# Antibody substitutions against a DUF3310 protein

The target was a DUF3310 domain-containing protein from Caudoviricetes.

Target sequence: MTHDPVNHPDHYTSHPSGVECIEITRWLSFDVGNAVKYVWRAGLKEATEPAEDLGKARFYLLDMLGKLPSRNISPPPREAKHLLVRVITAESEQYGEDHPRVWFYRFIRDGMYPQALKELDEMLEDLGIGLEL

Starting antibody Fv, numbered sequentially along each chain: VH: QVQLVQSGAEVKKPGSSVKVSCKASGYLFKYYDIHWVRQAPGQGLEWIGYIEIYRGIIEYNQNFKDKATITADESTNTAYMELSSLRSEDTAFYFCARSYRALDYWGQGTTVTVSS VL: DIQLTQSPSSLSASVGDRVTMSCKSSQSLYNSIHGINLLAWYQQKPGKAPKLLIYWASILQSGVPSRFSGSGSGTDFTLTISSLQPEDIATYYCHQSYSGNTFGGGTKLEIK

Predicted starting complex, target first:
Amino acid sequence: MTHDPVNHPDHYTSHPSGVECIEITRWLSFDVGNAVKYVWRAGLKEATEPAEDLGKARFYLLDMLGKLPSRNISPPPREAKHLLVRVITAESEQYGEDHPRVWFYRFIRDGMYPQALKELDEMLEDLGIGLEL
Amino acid sequence: QVQLVQSGAEVKKPGSSVKVSCKASGYLFKYYDIHWVRQAPGQGLEWIGYIEIYRGIIEYNQNFKDKATITADESTNTAYMELSSLRSEDTAFYFCARSYRALDYWGQGTTVTVSS
Amino acid sequence: DIQLTQSPSSLSASVGDRVTMSCKSSQSLYNSIHGINLLAWYQQKPGKAPKLLIYWASILQSGVPSRFSGSGSGTDFTLTISSLQPEDIATYYCHQSYSGNTFGGGTKLEIK
């Protein structure tokens, strides 16, 4: 067994970048961190309910956007940005440069959260999920 | 499925005004910009302006700043464009469109005819 | 105040031909922050709303046939139809969203 399930659960350590999800999300607000976590989970090859996870990511991003004016929303700190670049690179290699997952992580890195929401909605539409109004 | 449904054709006299509606369904209306585009008979497409509903930002083509007024009503998921002081040159098809990376969904168009 | 010039203004081709048309911008449309060109291509058939074909200069919109492709960067852009079909009779418009919003004058495509 090459995994360490106690300290490095497969759920968050199997990303192609080699980055663990918590290394990024510990630097993010609750809502943004959960949005990242659920998009992350939905993209793992062992994901069983990616549409449900994307829906949860959407809930958290909508919660944040509904509470804060867009002018007051800060990008991730430098610590998270460095790791997001590695995630983006690996996602680009796996899904292609134009994929909504790749642009979701780019927009999160840059603090462009309304744009990240649009990419998340596209991921849901690609799975055949109608968006609730 | 994303859908934009526009109000019906209008025939107006010079000097009057018209308000065209664009009702959205199938997506989160607040988070997508709505653009308005004009096409005079036999002519190309001309951008009028847009509204970024989330932030309440409205931008106009300079040629339409004194002609068009763009608004949105989130409670009904409807965008509006009002044209004032109508002239015969305002006779055209008017389209609304949603923006995701580009103008990915369009309304069916509304004919506005200005004649005496 | 970006102007888009499309050429030719009209063209005629046979079914199966490779068709190209040009869109030239008065200013660069390249966004260096995200590495994309803010140029899109639309197809419009008579009496219908425009339909998005290509966004960010080269990305095919979902549901658009793969015979359509876009290329170019900065100020010079091309739409290509690799094998013309009868249903491709339309007018084609480019559009920029780099600064303000501008449509090109269109290229009317007819089948011989």
């Amino acid at each position: 067994m090459t995994h360490d399930p106690v300290n490095h659960p497969d759920h968050y350590t199997s990303h192609p970048s080699g980055v663990e999800c918590i290394e990024i999300t510990r630097w993010l607000s609750f809502d943004v961190g959960n949005a990242v976590k659920y998009v992350w989970r939905a993209g793992l090859k062992e994901a069983t309910e990616p549409a449900e996870d994307l829906g949860k990511a959407r809930f958290y991003l909508l919660d944040m956007l509904g509470k804060l004016p867009s002018r007051n929303i800060s990008p991730p700190p430098r610590e998270a940005k460095h790791l997001l670049v590695r995630v983006i690179t690996a996602e680009s290699e796996q899904y292609g440069e134009d994929h909504p997952r790749v642009w979701f992580y780019r927009f999160i890195r840059d603090g462009m959260y309304p744009q990240a929401l649009k990419e998340l909605d596209e991921m849901l539409e690609d799975l055949g999920i109608g968006l609730e109004l | 499925q994303v859908q934009l449904v526009q109000s019906g054709a209008e025939v107006k006299k010079p000097g009057s005004s018209v308000k065209v509606s664009c009702k959205a369904s199938g997506y989160l209306f607040k988070y997508y910009d709505i653009h308005w585009v004009r096409q005079a008979p036999g002519q190309g497409l001309e951008w009028i302006g847009y509204i970024e509903i989330y932030r309440g930002i409205i931008e106009y083509n300079q040629n339409f700043k004194d002609k068009a007024t763009i608004t949105a009503d989130e409670s009904t998921n409807t965008a509006y464009m009002e044209l004032s002081s109508l002239r015969s040159e305002d006779t055209a098809f008017y389209f609304c469109a949603r923006s995701y990376r580009a103008l990915d969904y369009w309304g069916q168009g509304t004919t506005v005819t200005v004649s005496s | 105040d970006i102007q888009l010039t499309q050429s030719p203004s009209s063209l005629s081709a046979s079914v199966g031909d490779r068709v190209t048309m040009s869109c030239k911008s008065s200013q660069s449309l390249y966004n260096s922050i995200h590495g994309i060109n803010l140029l899109a291509w639309y197809q419009q058939k008579p009496g219908k709303a425009p339909k998005l074909l290509i966004y960010w200069a080269s990305i095919l919109q979902s549901g658009v046939p793969s015979r359509f492709s876009g290329s170019g960067s900065g100020t010079d852009f091309t739409l290509t139809i690799s094998s013309l079909q009868p249903e491709d009779i339309a007018t084609y418009y480019c559009h920029q969203s780099y600064s303000g919003n501008t449509f090109g004058g269109g290229t009317k495509l007819e089948i011989k």

Every structure and every effect on binding described here came from computation, with no experiment behind it.

## CDR-H1 and CDR-L1

The first mutant was VH Tyr31→Leu/Tyr32→Gln, in CDR-H1. Tyr31 had rested against the target's Leu62, Leu65 and Leu117, while Tyr32 lay along target Lys118 and hydrogen-bonded to Asp121. Predicted affinity went down. The mutant could not be placed reliably on the target. Losing aromatic surface may have hurt, but neither substitution was tested alone.

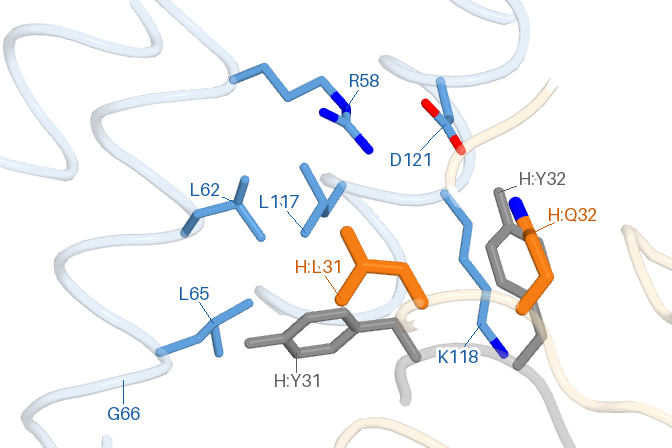
VH Tyr31→Leu/Tyr32→Gln near target Leu62, Leu65, Lys118 and Asp121, with old side chains in gray, new ones in orange and target residues in blue. Throughout, dashed lines are the polar contacts of just the one model drawn; only those that persist from model to model count as bonds in the text.

Next came VH Tyr31→Asp/VL Ile36→Val, at the same leucine patch and at a CDR-L1 residue that touched the target's Trp103. Once these were in the sequence, expected affinity was far lower. No dependable binding mode emerged. A carboxylate is costly to bury among leucines, a plausible cause, although the shorter valine could also have contributed.

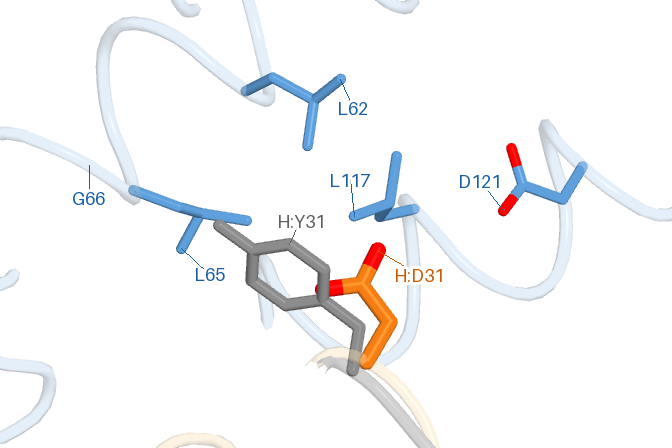
VH Tyr31→Asp laid onto the earlier pose, beside target Leu62, Leu65 and Leu117.

VL His34→Leu changed a CDR-L1 residue that packed against target Trp103 and hydrogen-bonded to Asp110. The takeaway was that modelled binding deteriorated sharply. The complex was too uncertain to read contacts from. Leucine cannot make that hydrogen bond, which may have mattered in this version of the antibody, as might its different shape.

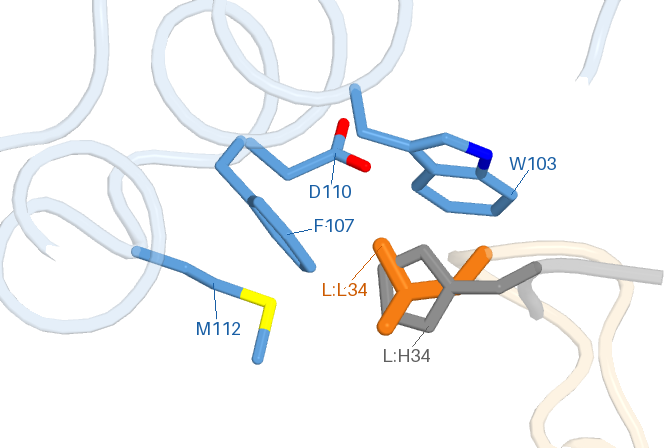
VL His34→Leu with target Trp103, Phe107, Asp110 and Met112.

VH Tyr27→Trp/VL Ile33→Gln altered two peripheral positions. Tyr27 had only grazed the target's Leu131, and Ile33 had no consistent partner. For predicted binding, the pair was beneficial, and it replaced the starting design as the current lead. Trp27 brushed target Glu132, while Gln33 brushed Arg109 and Asp110. Glutamine suits charged neighbors, but such light contacts did not explain the gain.

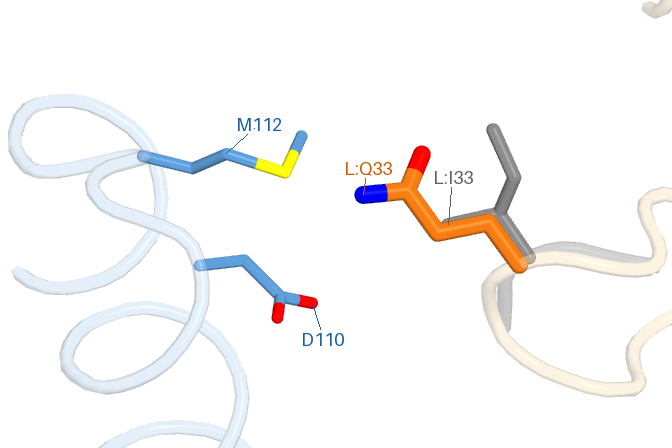
VL Ile33→Gln near target Asp110 and Met112.

The following mutant was VH Leu28→Ile/Tyr31→Ile/VL His34→Pro. Leu28 had packed against target Arg58, Leu62 and Leu133, and Tyr31 against the leucine patch. His34 now touched target Met112 as well as Trp103 and Asp110. In short, binding was predicted to be much worse. The model found no convincing pose. Proline may have distorted CDR-L1, or the β-branched isoleucines may have fitted CDR-H1 poorly.

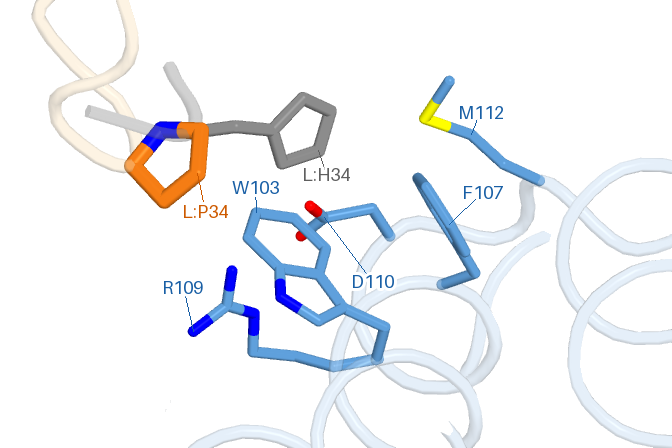
VL His34→Pro laid onto the earlier pose, near target Trp103, Asp110 and Met112.

VH Gly26→Ser added a small polar side chain where glycine had skimmed Leu131 and Glu132 in the target's tail. Predicted affinity was essentially flat, so the current lead kept its glycine. The serine made no lasting contact, suggesting that its hydroxyl had no partner in this pose.

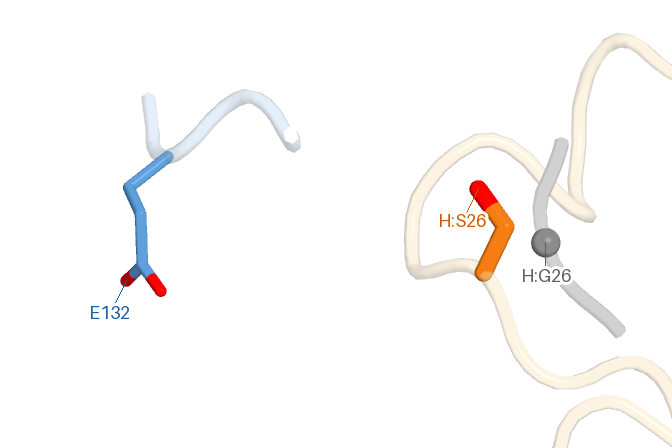
VH Gly26→Ser near target Glu132.

## The leucine patch and the Phe107 surface

VH Tyr31→Gly/Tyr54→Ile/VL His34→Ile replaced three rings. Tyr31 had covered the target's leucine patch, and Tyr54, in CDR-H2, had touched target Leu65 and Pro114 while hydrogen-bonding to the Leu65 backbone. His34 still met Trp103, Asp110 and Met112 on the target. With all three in place, computed affinity was higher, and this mutant became the current lead.

The antibody had shifted. Gly31 made only glancing contacts, VH Ile54 took over target Leu62 and Leu117, and VL Ile34 settled against target Phe107 and Met112. VH Leu28 left target Leu62 for Asp121 and Leu124, its backbone hydrogen-bonding to Glu125, while VH Tyr32 came off target Lys118. Removing bulk probably allowed a new fit, with isoleucines covering both hydrophobic surfaces. No single substitution could be credited, but VL 34 evidently could do without a hydrogen bond to Asp110 in this setting.

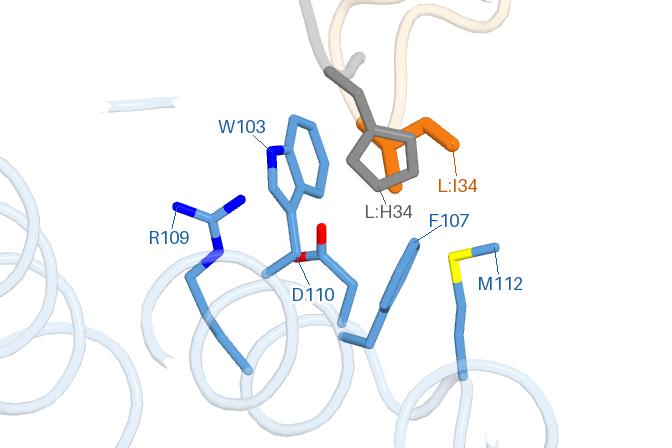
VL His34→Ile with target Trp103, Phe107, Asp110 and Met112.

VH Trp27→Tyr/VL Ile34→Phe came next. Trp27 had lightly touched target Glu125, Gly130 and Leu133, and Ile34 sat on Phe107 and Met112. The takeaway here was that predicted binding held steady, leaving the current lead unchanged. Tyr27 grazed only Glu125, whereas Phe34 kept the isoleucine's partners and added target Trp103, Arg106 and Asp110. VH Lys30 reached target Leu62, but VL Trp56 lost target Phe107. Gains and losses may have cancelled.

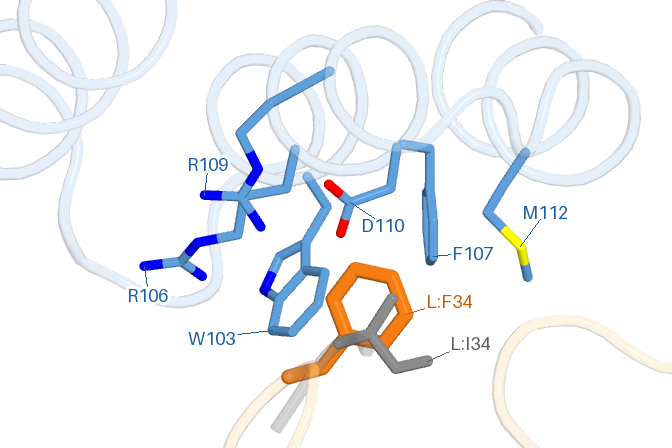
VL Ile34→Phe among target Trp103, Arg106, Phe107, Asp110 and Met112.

## The target's tail and the neighboring helices

VH Gly26→Ser was tried again, with the glycine now lying loosely beside target Gly130 and Leu131. The substitution was beneficial for modelled binding and joined the current lead. Ser26 hydrogen-bonded to the backbone of target Gly130, VH Trp27 packed on Ile129 and Gly130, and VH Ser25 paired backbone to backbone with target Glu132. In exchange, VH Leu28 lost its bond to target Glu125, and VH Tyr32 its contacts with Asp121 and Glu122. The earlier shift had probably brought the tail within the serine's reach.

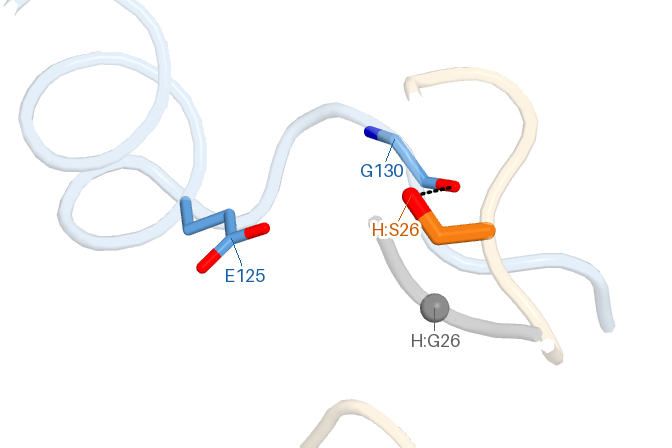
VH Gly26→Ser near target Glu125 and Gly130, with the earlier antibody laid onto the new pose.

In VH Asp33→Val/Arg55→Trp/VL Ile59→Lys, all three positions touched the target. Asp33 had formed a salt bridge with its Lys118, Arg55 had leaned on Leu65, and Ile59, in CDR-L2, on Asp98. The short version was a prediction of far weaker binding. No trustworthy pose remained. Valine cannot pair with a lysine's charge, and tryptophan might have crowded Leu65, but the effects could not be separated.

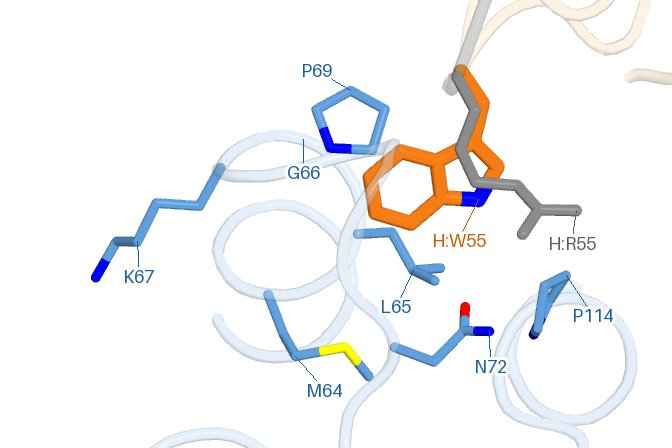
VH Arg55→Trp laid onto the earlier pose, near target Leu65, Gly66 and Pro114.

VH Trp27→Leu shrank a residue that packed against target Ile129 and Gly130 and shared a backbone hydrogen bond with Gly130. Expected affinity stayed about level, and the current lead retained tryptophan. Leu27 preserved both interactions with Gly130, though the Ile129 contact and the VH Ser26 hydrogen bond disappeared. The backbone pairing may have mattered more than the large ring.

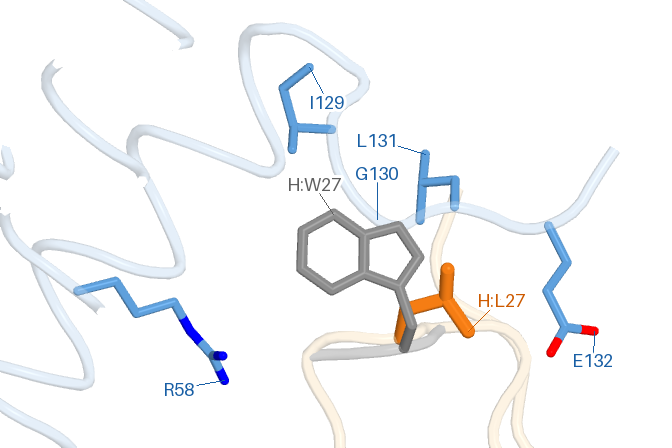
VH Trp27→Leu beside target Ile129, Gly130, Leu131 and Glu132.

VH Lys30→Glu reversed the charge of a residue that only brushed target Arg58 and Leu62. Once glutamate was present, predicted affinity was much lower. The antibody had no well-defined position on the target. The old contacts did not explain this, since a nearby arginine might have welcomed an acid. Repulsion from the target's acidic Asp121 and Glu125 was one possibility.

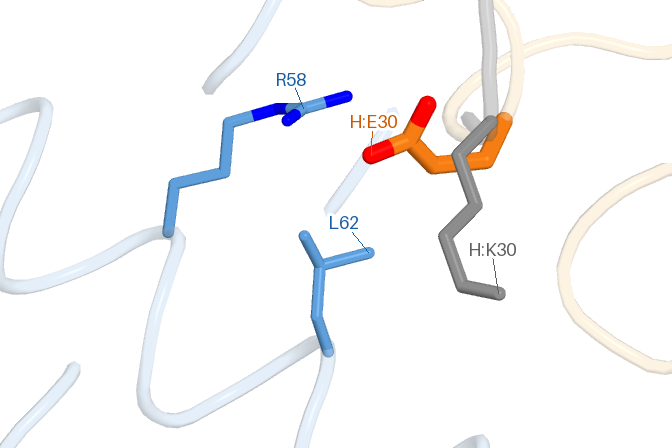
VH Lys30→Glu laid onto the earlier pose, near target Arg58 and Leu62.

## CDR-H3 and CDR-H1

VH Ser26→Gly/Trp27→Tyr/Tyr100→Leu involved both loops. Ser26 and Trp27 had held the target's tail around Gly130, while Tyr100, in CDR-H3, lay across target Lys118, Glu119 and Glu122 and hydrogen-bonded to Glu119. The takeaway was a steep decline in computed binding. The complex could not be modelled with confidence. Because Gly26 and Tyr27 had appeared together in workable models, suspicion fell on Leu100, which lacks tyrosine's ring and hydroxyl, though it was never tested alone.

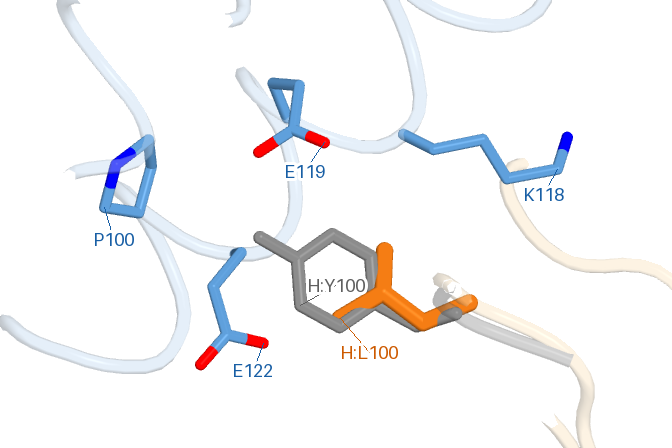
VH Tyr100→Leu laid onto the earlier pose, near target Lys118, Glu119 and Glu122.

VH Ser26→Arg/Leu28→His put larger polar residues into CDR-H1. Ser26 had bonded to the target's Gly130 backbone, and Leu28 had nestled among target Arg58, Asp121, Leu124, Glu125 and Gly130. For predicted binding, the pair was detrimental. Arg26 found no steady partner. His28 kept a backbone hydrogen bond to Arg58 but packed only against Asp121 and Glu125. Backbone bonds from VH Ser25, Trp27 and Gly31 to the target also vanished, suggesting that the whole loop had loosened.

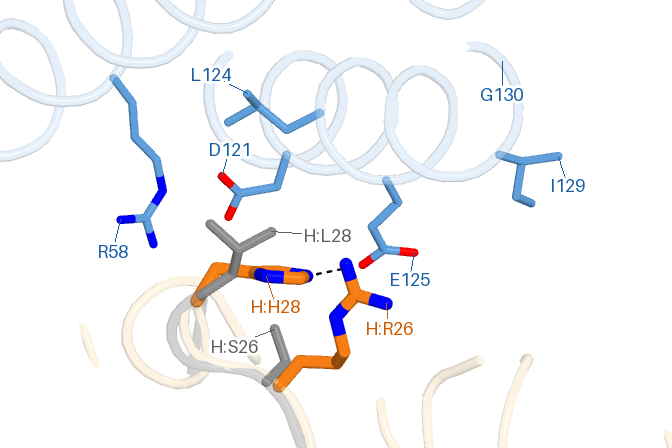
VH Ser26→Arg/Leu28→His with target Arg58, Asp121, Leu124, Glu125 and Gly130.

## The overall design

The best design carried VH Gly26→Ser/Tyr27→Trp/Tyr31→Gly/Tyr54→Ile and VL Ile33→Gln/His34→Ile. It was predicted to bind far better than the start, with a confidently modelled interface.

Final sequence: VH: QVQLVQSGAEVKKPGSSVKVSCKASSWLFKGYDIHWVRQAPGQGLEWIGYIEIIRGIIEYNQNFKDKATITADESTNTAYMELSSLRSEDTAFYFCARSYRALDYWGQGTTVTVSS VL: DIQLTQSPSSLSASVGDRVTMSCKSSQSLYNSQIGINLLAWYQQKPGKAPKLLIYWASILQSGVPSRFSGSGSGTDFTLTISSLQPEDIATYYCHQSYSGNTFGGGTKLEIK

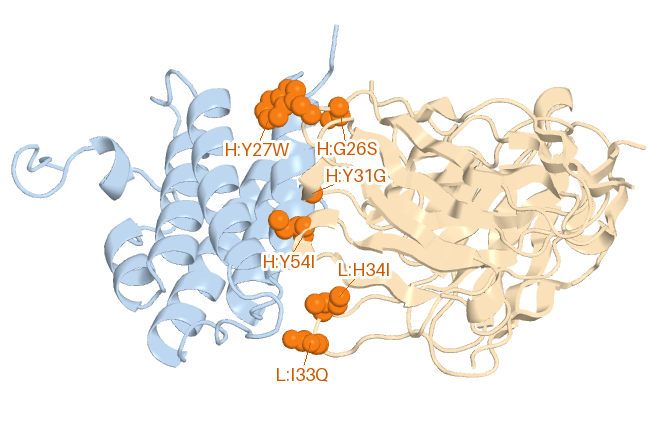
The final complex, with the target in pale blue, the antibody in pale orange and side chains that differ from the start as orange spheres.

## What this target wants

The predictions favored a CDR-H1 lying close along the target's tail, with backbone pairing to Gly130 and Glu132. That fit went with a small serine at VH 26, tryptophan or leucine at 27, leucine at 28 against target Leu124, and glycine at 31.

They also favored hydrophobic cover on two surfaces: VH Ile54 on target Leu62 and Leu65, and isoleucine or phenylalanine at VL 34 on target Phe107 and Met112. Gly31, Ile54 and Ile34 arrived together and may depend on one another. VL Ile36 and Trp56 covered the neighboring target Trp103.

The target's charged helix was met by complementary partners: VH Asp33 for Lys118, VH Arg98 for Glu122 and Glu125, and VH Tyr100 and Arg101 for Glu119. The two arginines were never varied.

The clearest substitutions to avoid were VH Lys30→Glu and, in the starting design, VL His34→Leu. Evidence from combined substitutions also argued against removing VH Asp33 or Tyr100, placing aspartate, leucine or isoleucine at VH 31, putting proline at VL 34, or pairing bulky polar residues at VH 26 and 28.